Questions about a minibinder for an acetyltransferase-domain protein

The target is an N-acetyltransferase domain-containing protein, with this sequence: MLKDIIIRTFQKEDLEQVLQLFYETVHTVNAKDYNVLQLQAWAPDRLDRERWLESLEKNICYVADYKGVIVGFGDYNDEHYVDRLFTHKGYQGKGIASYILQKLEKEAVKLQHREIYTETSITAKPFFERNGYICLKEQKKQHNGQIFINYVMKKIAFS
The binder is a 63-residue minibinder, and the design we start from reads: VSDDDDDDDMLLHFLYLHDDPDDPAGAAAVRAFYRSLSPRQQRRFRRFRARRRERRRDGHTIV

Folding the sequences together gives this model.
Amino acid sequence: MLKDIIIRTFQKEDLEQVLQLFYETVHTVNAKDYNVLQLQAWAPDRLDRERWLESLEKNICYVADYKGVIVGFGDYNDEHYVDRLFTHKGYQGKGIASYILQKLEKEAVKLQHREIYTETSITAKPFFERNGYICLKEQKKQHNGQIFINYVMKKIAFS
Amino acid sequence: VSDDDDDDDMLLHFLYLHDDPDDPAGAAAVRAFYRSLSPRQQRRFRRFRARRRERRRDGHTIV
């Protein structure tokens, strides 16, 4: 992970950078695995800012802050679920997502959540496998008029 | 503390594997599982299920 990256709790002032990071990462990084109609359905030009803020504040949410630029974020909820995990398109392959995921998993252990779940994109599946997640099911998810193949994955956080 | 945690593991495991609004083939299995639960477990299952379906409508997907 780059020197000077700080992992910290999400603040509401981070929202615009988080939304832009999500939009740009989906439309660039995920473009290798999804067609343009799927990308537009997943990350439309206008995201619901109020819904995003509500969930990011409710969930355990970390951001990766590099000199004032948000270069990653991820969150975890009380349904034992890693809900989002994204790295800035310009900062891929630098260990940022792994570090955020490890912090989220430590919080899950503190909450006594033995099993952690997520539903991953085709793009993210290998990353979660390298982080000790096992694929339980391939599924078809319908969203905004498009069908996505994604994967239900699980990690045993402690036993 | 521990009773709710044990229930949550069981309920969430079933939910994430078998409750798929985009695949109705499992509907009978979901009904049978639900009927096997205590009233307290049924309330927790309904809460988890509602929250999961709200997340799907919001388009929360892992990259």
Every structure and every verdict on binding here is computed, and none of it has been measured.

In terms of binding, is the variant with Arg51→Leu and Asp58→Glu, both on the binder's third helix, an improvement or a regression over the starting design? Neither; it is predicted to perform on par, so the start remains the best design so far. The binder's Arg51 forms salt bridges with the target's Asp78 and Glu79, but also sits near the target's Lys58, a like charge. Leu51 gives up the salt bridges and still rests against Glu79. Glu58 keeps the salt bridge that Asp58 makes with the target's own Arg51, as we might expect when one acid replaces another. Losing an attraction and a repulsion together may be why the balance hardly moves.

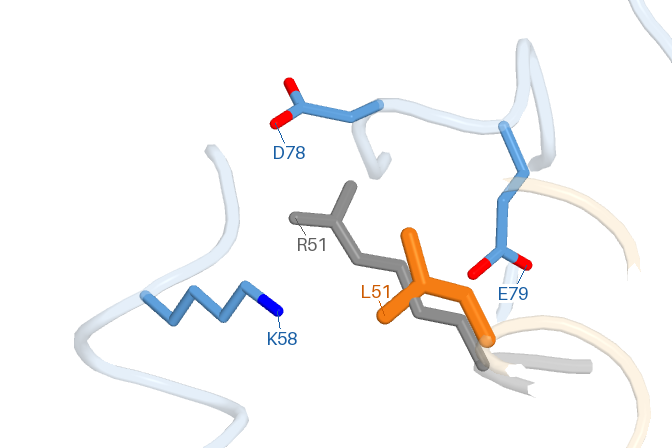
Arg51→Leu on the binder, with the old side chain in gray, the new one in orange and the target's Lys58, Asp78 and Glu79 in blue. Throughout, dashed lines are the polar contacts of just the one model drawn; the text counts only contacts that most of the models share.

Would the variant with Ile62→Leu, in the binder's C-terminal tail, be preferred over the best design so far for engaging the target? No; neither is predicted to bind better, and the best design stays as it is. Ile62 lies against the target's Val82, Asp83, Arg84 and Phe128, and its backbone bonds with Ser121. Leu62 touches Thr120 instead, and keeps a backbone-to-backbone hydrogen bond with Ser121. The two side chains are equally greasy and alike in size, which may be why the change of neighbours costs nothing visible.

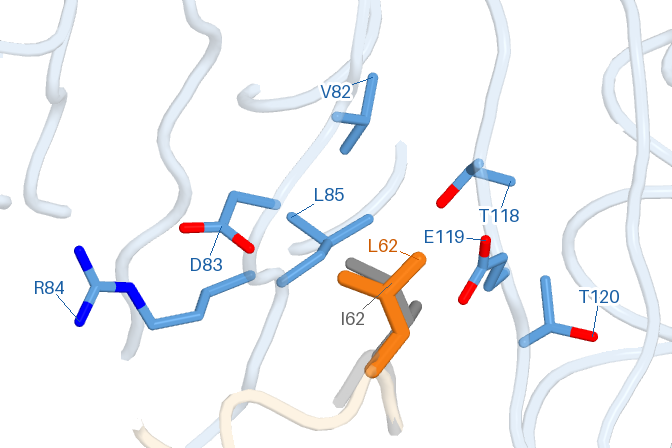
Ile62→Leu in the binder's tail, beside the target's Val82, Asp83, Arg84 and Thr120.

Does the pair Asp8→Ser, on the first helix, and Arg57→Asn, on the third, favour or disfavour binding? It does neither, by prediction, and is not carried forward. Asp8 has only a slight contact with the target's His80, and Ser8 has much the same. Arg57 just grazes the target's His143, while Asn57 has no lasting contact at all. Side chains that do so little at the interface probably have little to lose. Small shifts elsewhere, such as His60 leaving the target's Asp83 while Asp9 comes to rest on Glu115, leave the overall prediction level.

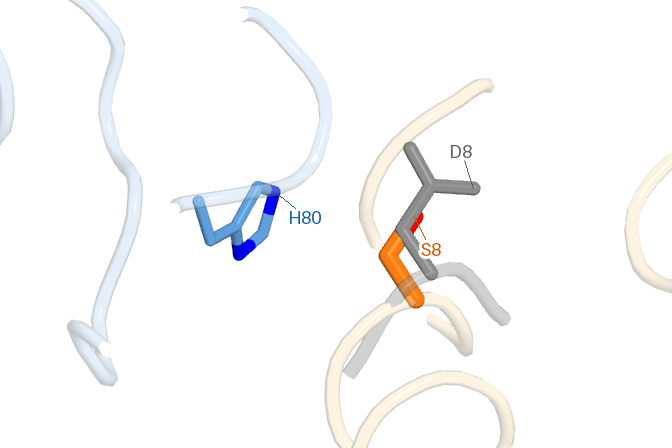
Asp8→Ser on the binder's first helix, near the target's His80.

Is the variant with Arg52→Phe, Arg55→Leu and Val63→Ile worth synthesizing if the goal is tighter binding? No, it is predicted to bind worse, and the best design so far stands. In that design, Arg52 forms a salt bridge with the target's Glu119, and Arg55 forms one with Glu79 while lying against Tyr81. Val63, the last residue, rests on Trp42 and Phe86. For the variant, the modelled complex is too uncertain for any new contact to be read from it. Removing two positive charges that face acidic residues is a plausible cause, but the three substitutions arrive together, so none can be blamed alone.

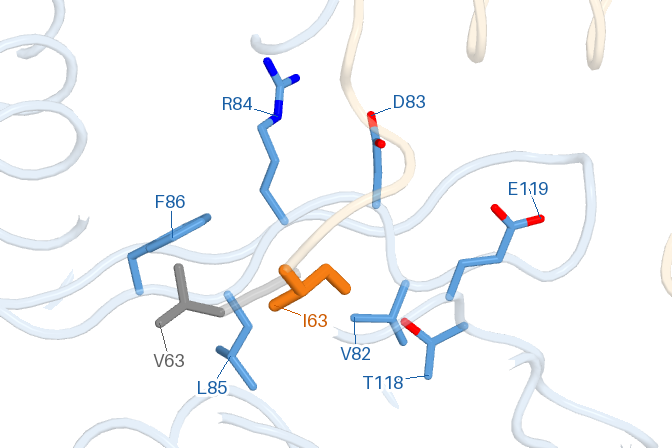
Val63→Ile at the end of the binder, near the target's Val82, Leu85, Phe86 and Glu119.

Does Ile62→Val compromise binding? No, binding is predicted to stay intact, though it is no stronger, so the substitution is not kept. Val62 holds every contact that Ile62 has, on the target's Val82, Asp83, Arg84 and Phe128, and adds Leu85 and Thr120. The backbone hydrogen bonds with Ser121 remain too. Valine is only slightly smaller than isoleucine and just as greasy, which fits a result this flat.

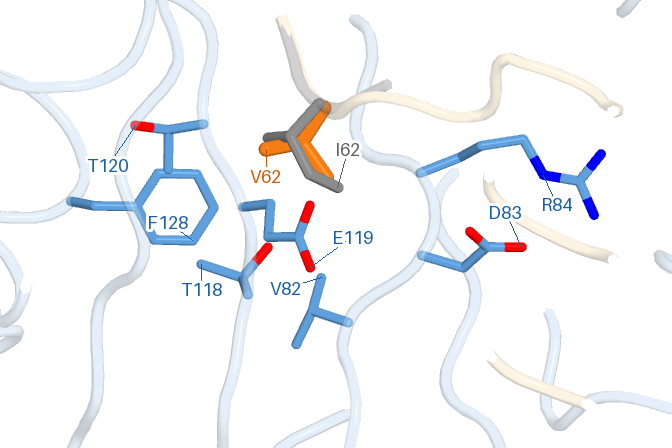
Ile62→Val in the binder's tail, with the target's Val82, Asp83, Arg84, Thr120 and Phe128.

In terms of binding, is the variant with His13→Met on the first helix, Asp22→Glu in the loop that follows it and Thr61→Ile in the tail an improvement or a regression over the best design so far? A regression, according to the prediction, and the best design does not change. Before the edits, His13 hydrogen-bonds to the target's Tyr117, Asp22 to the backbone of Gln142 and Thr61 to Lys141, while Thr61 also lies against Trp42. Once again the variant's pose is too unsure to show what replaces them. Methionine and isoleucine cannot make the side-chain hydrogen bonds of the residues they replace, which may contribute, but the trio cannot be pulled apart.

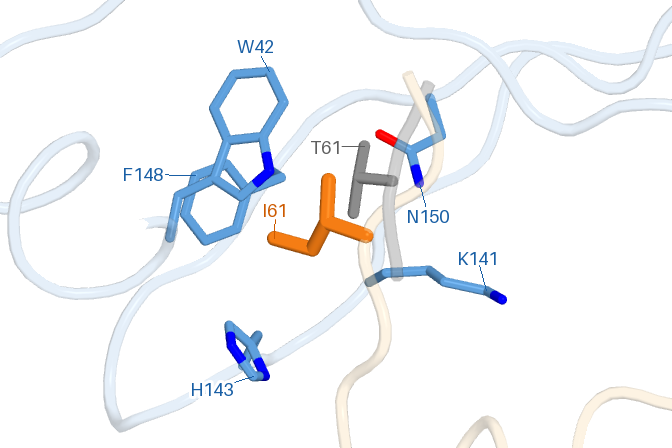
Thr61→Ile in the binder's tail, near the target's Trp42, Lys141, His143 and Asn150.

Would the variant with Glu54→Gln, on the third helix, be preferred over the best design so far? No; neither is predicted to bind better, and glutamate stays. Glu54 forms a salt bridge with the target's Arg51. Glutamine is nearly the same size but carries no charge, so only a faint contact with that arginine survives. The binder's Asp58 also pairs with the target's Arg51, and this may cushion the loss.

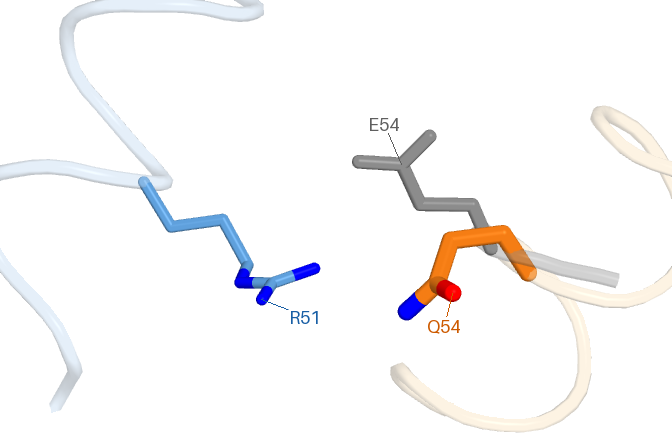
Glu54→Gln on the binder's third helix, facing the target's Arg51.

Does Ile62→Ala favour or disfavour binding to the target? It does neither, as far as the prediction can tell, and the best design so far is unchanged. This is a harsher test of the position than leucine or valine. The contacts with Val82, Asp83, Arg84 and Phe128 go, as do the backbone hydrogen bonds with Ser121, and Ala62 only brushes the target's Lys141 and Asn150. From that list we would expect a penalty, and the contacts do not explain why none appears.

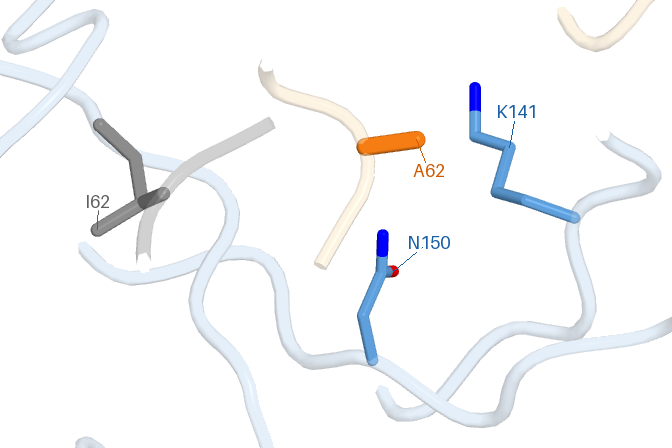
Ile62→Ala, with the old binder laid onto the new pose, near the target's Lys141 and Asn150.

Is the variant with His13→Phe, on the first helix, worth synthesizing if the goal is tighter binding? Probably not; binding is predicted to be unchanged, so histidine remains. The hydrogen bond from His13 to the target's Tyr117 disappears, and Phe13 makes only light contact with Tyr117 and Lys154. Elsewhere, the binder's Asp6 gains a salt bridge with the target's Arg114. An aromatic ring can still sit beside a tyrosine without the hydrogen bond, and that may be enough to hold the balance.

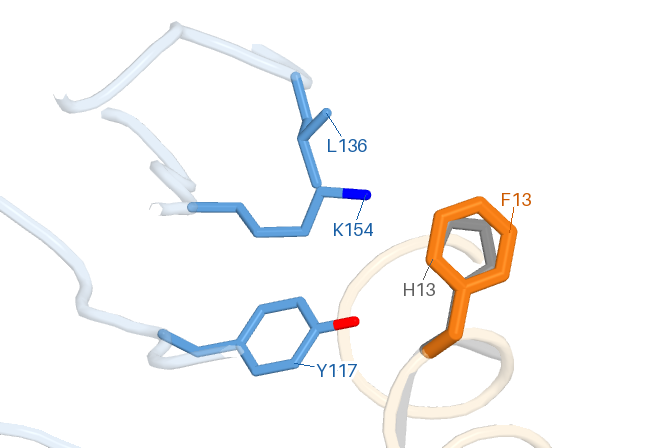
His13→Phe on the binder's first helix, near the target's Tyr117, Leu136 and Lys154.

Does the pair His60→Arg and Thr61→Asp, side by side in the tail, compromise binding? It doesn't; it is predicted to strengthen it, and this variant becomes the best design so far. His60 hydrogen-bonds to the target's Asp83 and Arg84, and Thr61 to Lys141. Arg60 now forms a salt bridge with Asp83, and Asp61 forms one with Lys141, while its backbone hydrogen-bonds to Asn150. There is a price, since Arg60 sits near Arg84 and Asp61 near Glu119, both like charges. The likely gain is two new pairs of opposite charges, though the substitutions come together and their shares are unknown.

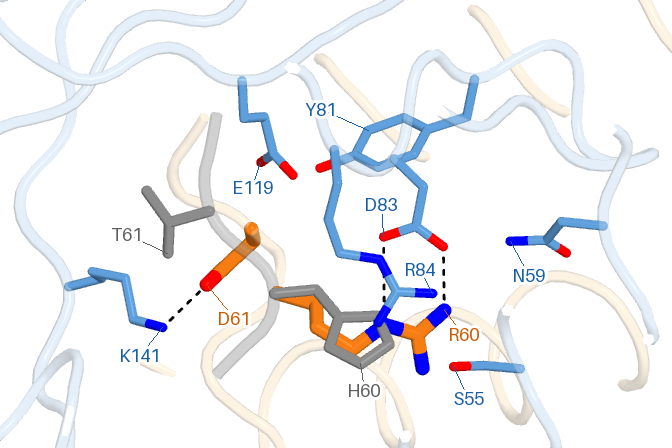
His60→Arg and Thr61→Asp in the binder's tail, with the target's Asp83, Arg84, Glu119 and Lys141.

In terms of binding, is the variant with Asp58→Gln, Arg60→Leu and Val63→Gln an improvement or a regression over this new best? A regression, by prediction, and none of the three is kept. Gln58 keeps only a weak touch on the target's Arg51, where Asp58 has a salt bridge. Leu60 loses the salt bridge with Asp83 and settles on Trp42, Lys141 and Phe148. Val63, which in the current best lies on Arg84, Leu85 and Phe128 and bonds through its backbone to Glu119 and Ser121, becomes a glutamine with only slight contacts. Two lost charge pairs and a polar group in a greasy spot could each hurt, and this variant does not separate them.

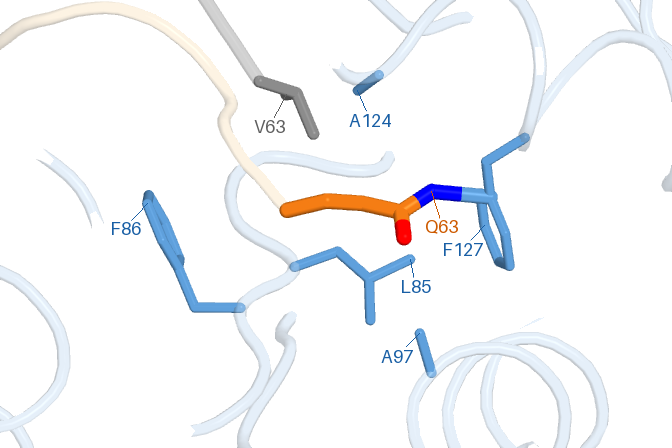
Val63→Gln, with the old binder laid onto the new pose, near the target's Leu85, Phe86 and Ala124.

Would the variant with Arg60→Gln alone be preferred over the best design so far for engaging the target? No, the best design is predicted to bind far better, so arginine stays. Gln60 keeps only passing contact with the target's Asp83 and Arg84. Its neighbours loosen as well: Asp61 loses its backbone hydrogen bond to Asn150, Ile62 leaves Ser121 and Val63 leaves Arg84. Glutamine is polar but uncharged, so it cannot form the salt bridge with Asp83, which is the simplest reading of the large drop.

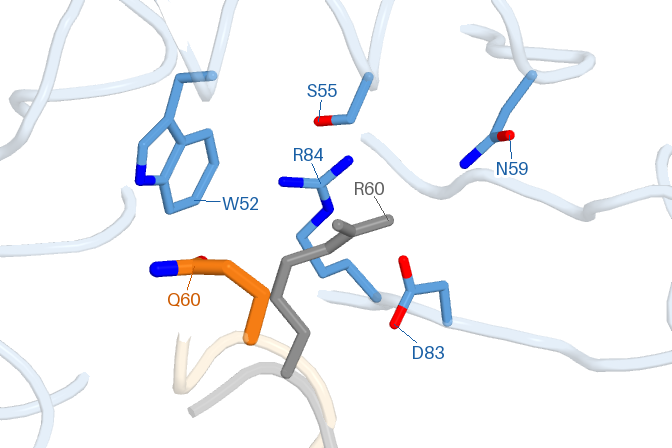
Arg60→Gln in the binder's tail, facing the target's Asp83 and Arg84.

And does Arg60→Thr, at the same position, favour or disfavour binding? It disfavours binding, the prediction says, though the drop is not described as large this time, and arginine stays again. Thr60 also just skims Asp83 and Arg84, without a salt bridge. Asp61 again loses its backbone bond to Asn150, Ile62 its contact with Ser121, and the binder's Glu54 its salt bridge with the target's Arg51. Like glutamine, threonine has no charge to offer Asp83. Why glutamine should fare worse than threonine is not clear from the contacts.

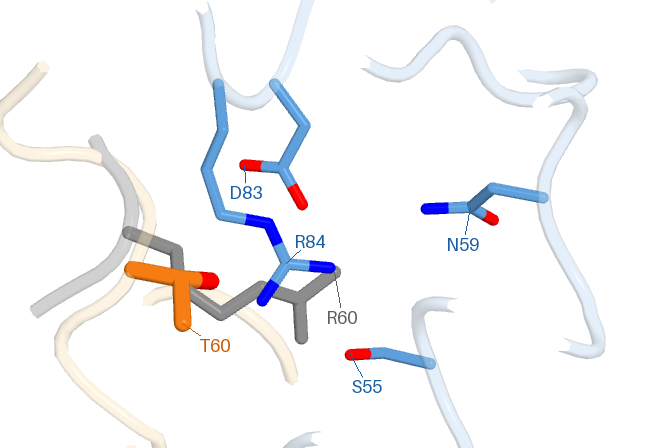
Arg60→Thr in the binder's tail, near the target's Asp83 and Arg84.

Is the variant with Asp9→Glu, near the start of the first helix, worth synthesizing if the goal is tighter binding? Yes, likely worth it: it is predicted to bind better, and it becomes the best design so far. The explanation is less tidy than the result. Asp9 forms a salt bridge with the target's Arg114 and sits near Glu115, a like charge. In this model Glu9 lacks the salt bridge, remains close to Glu115 and lies against it. The charge is the same and the side chain is longer, but these contacts do not account for the gain.

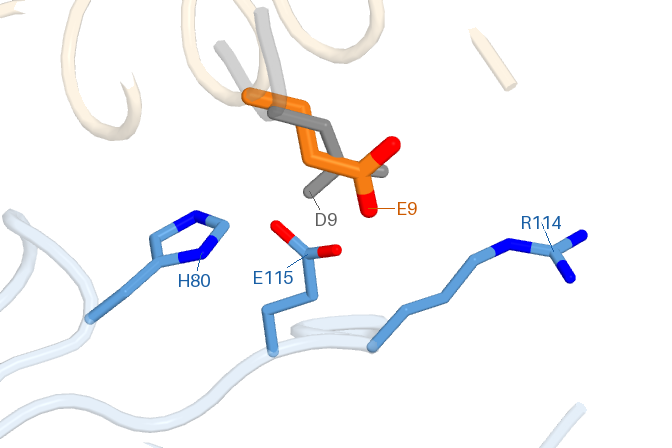
Asp9→Glu on the binder's first helix, near the target's His80, Arg114 and Glu115.

Does Gly59→Thr, where the third helix gives way to the tail, compromise binding? Yes, binding is predicted to be weaker, and glycine is retained. Gly59 makes only slight contact with the target's Trp42, Lys141 and His143. Thr59 does more locally, resting on Trp42 and His143 and hydrogen-bonding to His143. Yet Asp61 loses its contact with Glu119 and its backbone bond to Asn150, and Ile62 comes away from Lys141. A bulkier residue here may disturb the tail beyond it, so a richer local contact need not mean a better design.

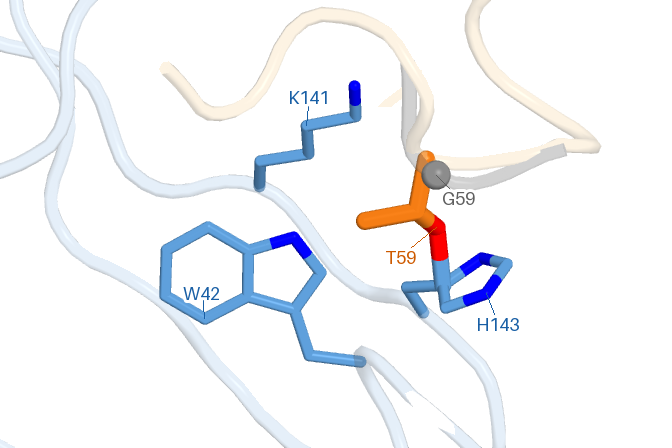
Gly59→Thr at the start of the binder's tail, near the target's Trp42, Lys141 and His143.

In terms of binding, is the variant with Tyr16→Leu, in the middle of the first helix, an improvement or a regression over the best design so far? A regression, and a large one in the predictions, so tyrosine stays. Tyr16 hydrogen-bonds to the backbone of the target's Glu79 and lies against Tyr81 and Tyr117. Leu16 still covers both tyrosines and even reaches Glu119 and Val152. What it cannot supply is the hydrogen bond or the aromatic ring, and that probably matters more than the extra greasy contact.

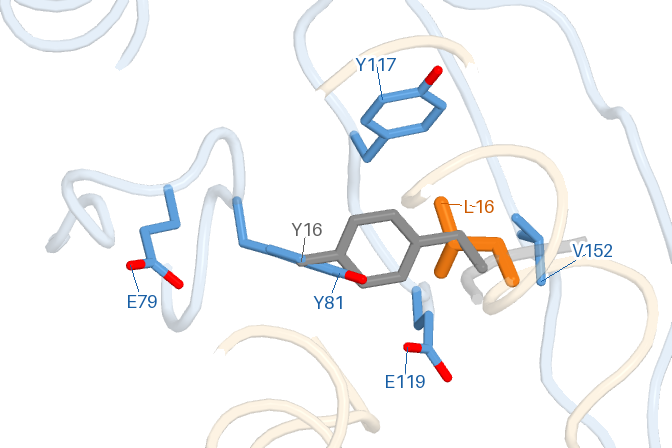
Tyr16→Leu on the binder's first helix, with the target's Glu79, Tyr81, Tyr117 and Val152.

Would the variant with Arg56→His, on the third helix, be preferred over the best design so far? Yes, it is predicted to bind better, and it is carried forward. Arg56 meets the target only through a backbone hydrogen bond to His143. The side chain of His56 hydrogen-bonds to the backbone of Gln142 and rests on Lys141. The target has two lysines here, Lys140 and Lys141, so a residue that is usually neutral may suit the spot better than a fully positive arginine.

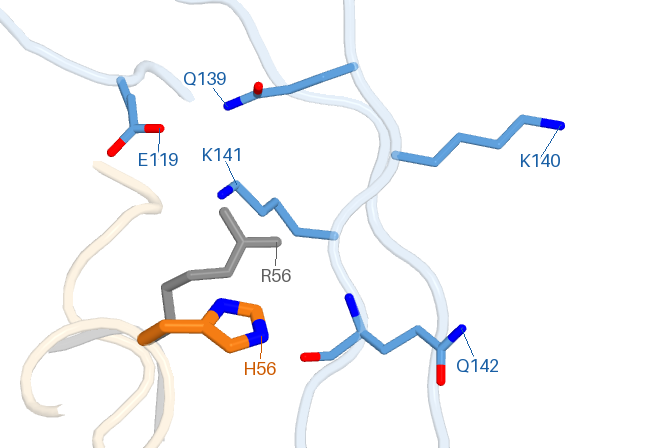
Arg56→His on the binder's third helix, near the target's Lys140, Lys141 and Gln142.

Does the combination of Asp6→Glu on the first helix, Arg57→Ala on the third and Ile62→Leu in the tail favour or disfavour binding? It favours binding, by prediction, and replaces the best design so far. The direct contacts hardly change. Residue 6 has no lasting contact before or after, and residue 57 only grazes the target's His143 in both forms. Leu62 rests on Trp42, Ser121 and Phe148, just as Ile62 does in the current best. The one reported gain is a backbone hydrogen bond from Arg60 to Tyr81. That is thin evidence for a cause, and no single substitution can claim the credit.

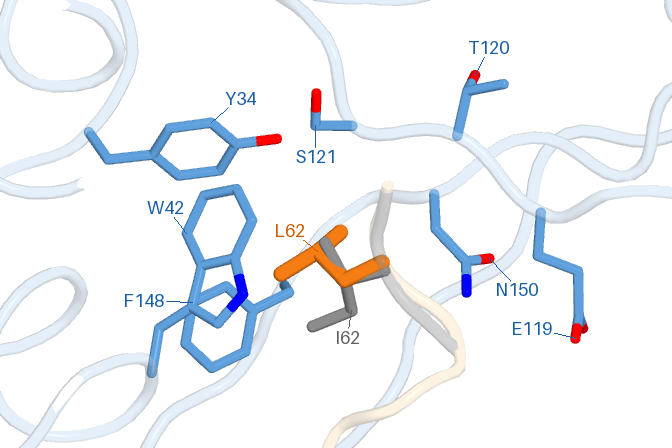
Ile62→Leu in the binder's tail, with the target's Trp42, Ser121 and Phe148.

That variant is the best overall, and it is predicted to bind far better than the starting design. It carries Asp6→Glu, Asp9→Glu, Arg56→His, Arg57→Ala, His60→Arg, Thr61→Asp and Ile62→Leu, and its sequence is: VSDDDEDDEMLLHFLYLHDDPDDPAGAAAVRAFYRSLSPRQQRRFRRFRARRRERHADGRDLV

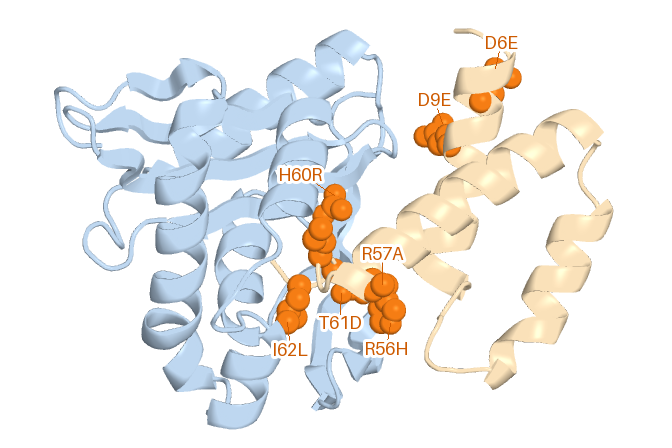
The whole final complex, with the target in pale blue, the binder in pale orange and the side chains that differ from the start as orange spheres.

So what does this target want from a binder? On the first helix, the predictions favor a tyrosine at 16, which combines a hydrogen bond to Glu79 with aromatic cover for Tyr81 and Tyr117; leucine is a poor stand-in. They favor glutamate over aspartate at 9, for reasons the contacts leave open. Position 13 tolerates phenylalanine in place of histidine.

On the third helix, they favor histidine over arginine at 56, beside the target's lysines. Arg52 and Arg55 face the acidic Glu119 and Glu79, and keeping them positive looks prudent, though they are only tested together and alongside a change at 63. The acids at 54 and 58 both address the target's Arg51, and losing the charge at 54 alone is tolerated.

In the tail, the clearest need is a positive charge at 60 to meet Asp83: with Asp61 in place, glutamine and threonine each do worse on their own. Asp61 pairs with Lys141, but its own share of the gain is never isolated. Glycine is favored over threonine at 59. Position 62 is forgiving in the starting design, where leucine, valine and even alanine match isoleucine. A greasy residue at 63 fits its surroundings, though its replacements are tested only in company.

What to avoid, then, is trading a charge that meets its opposite at 60 for a neutral side chain, giving up Tyr16 for plain grease, or adding bulk at 59 for the sake of one more contact. These are leanings of a model, and only an experiment can say whether any of these designs binds.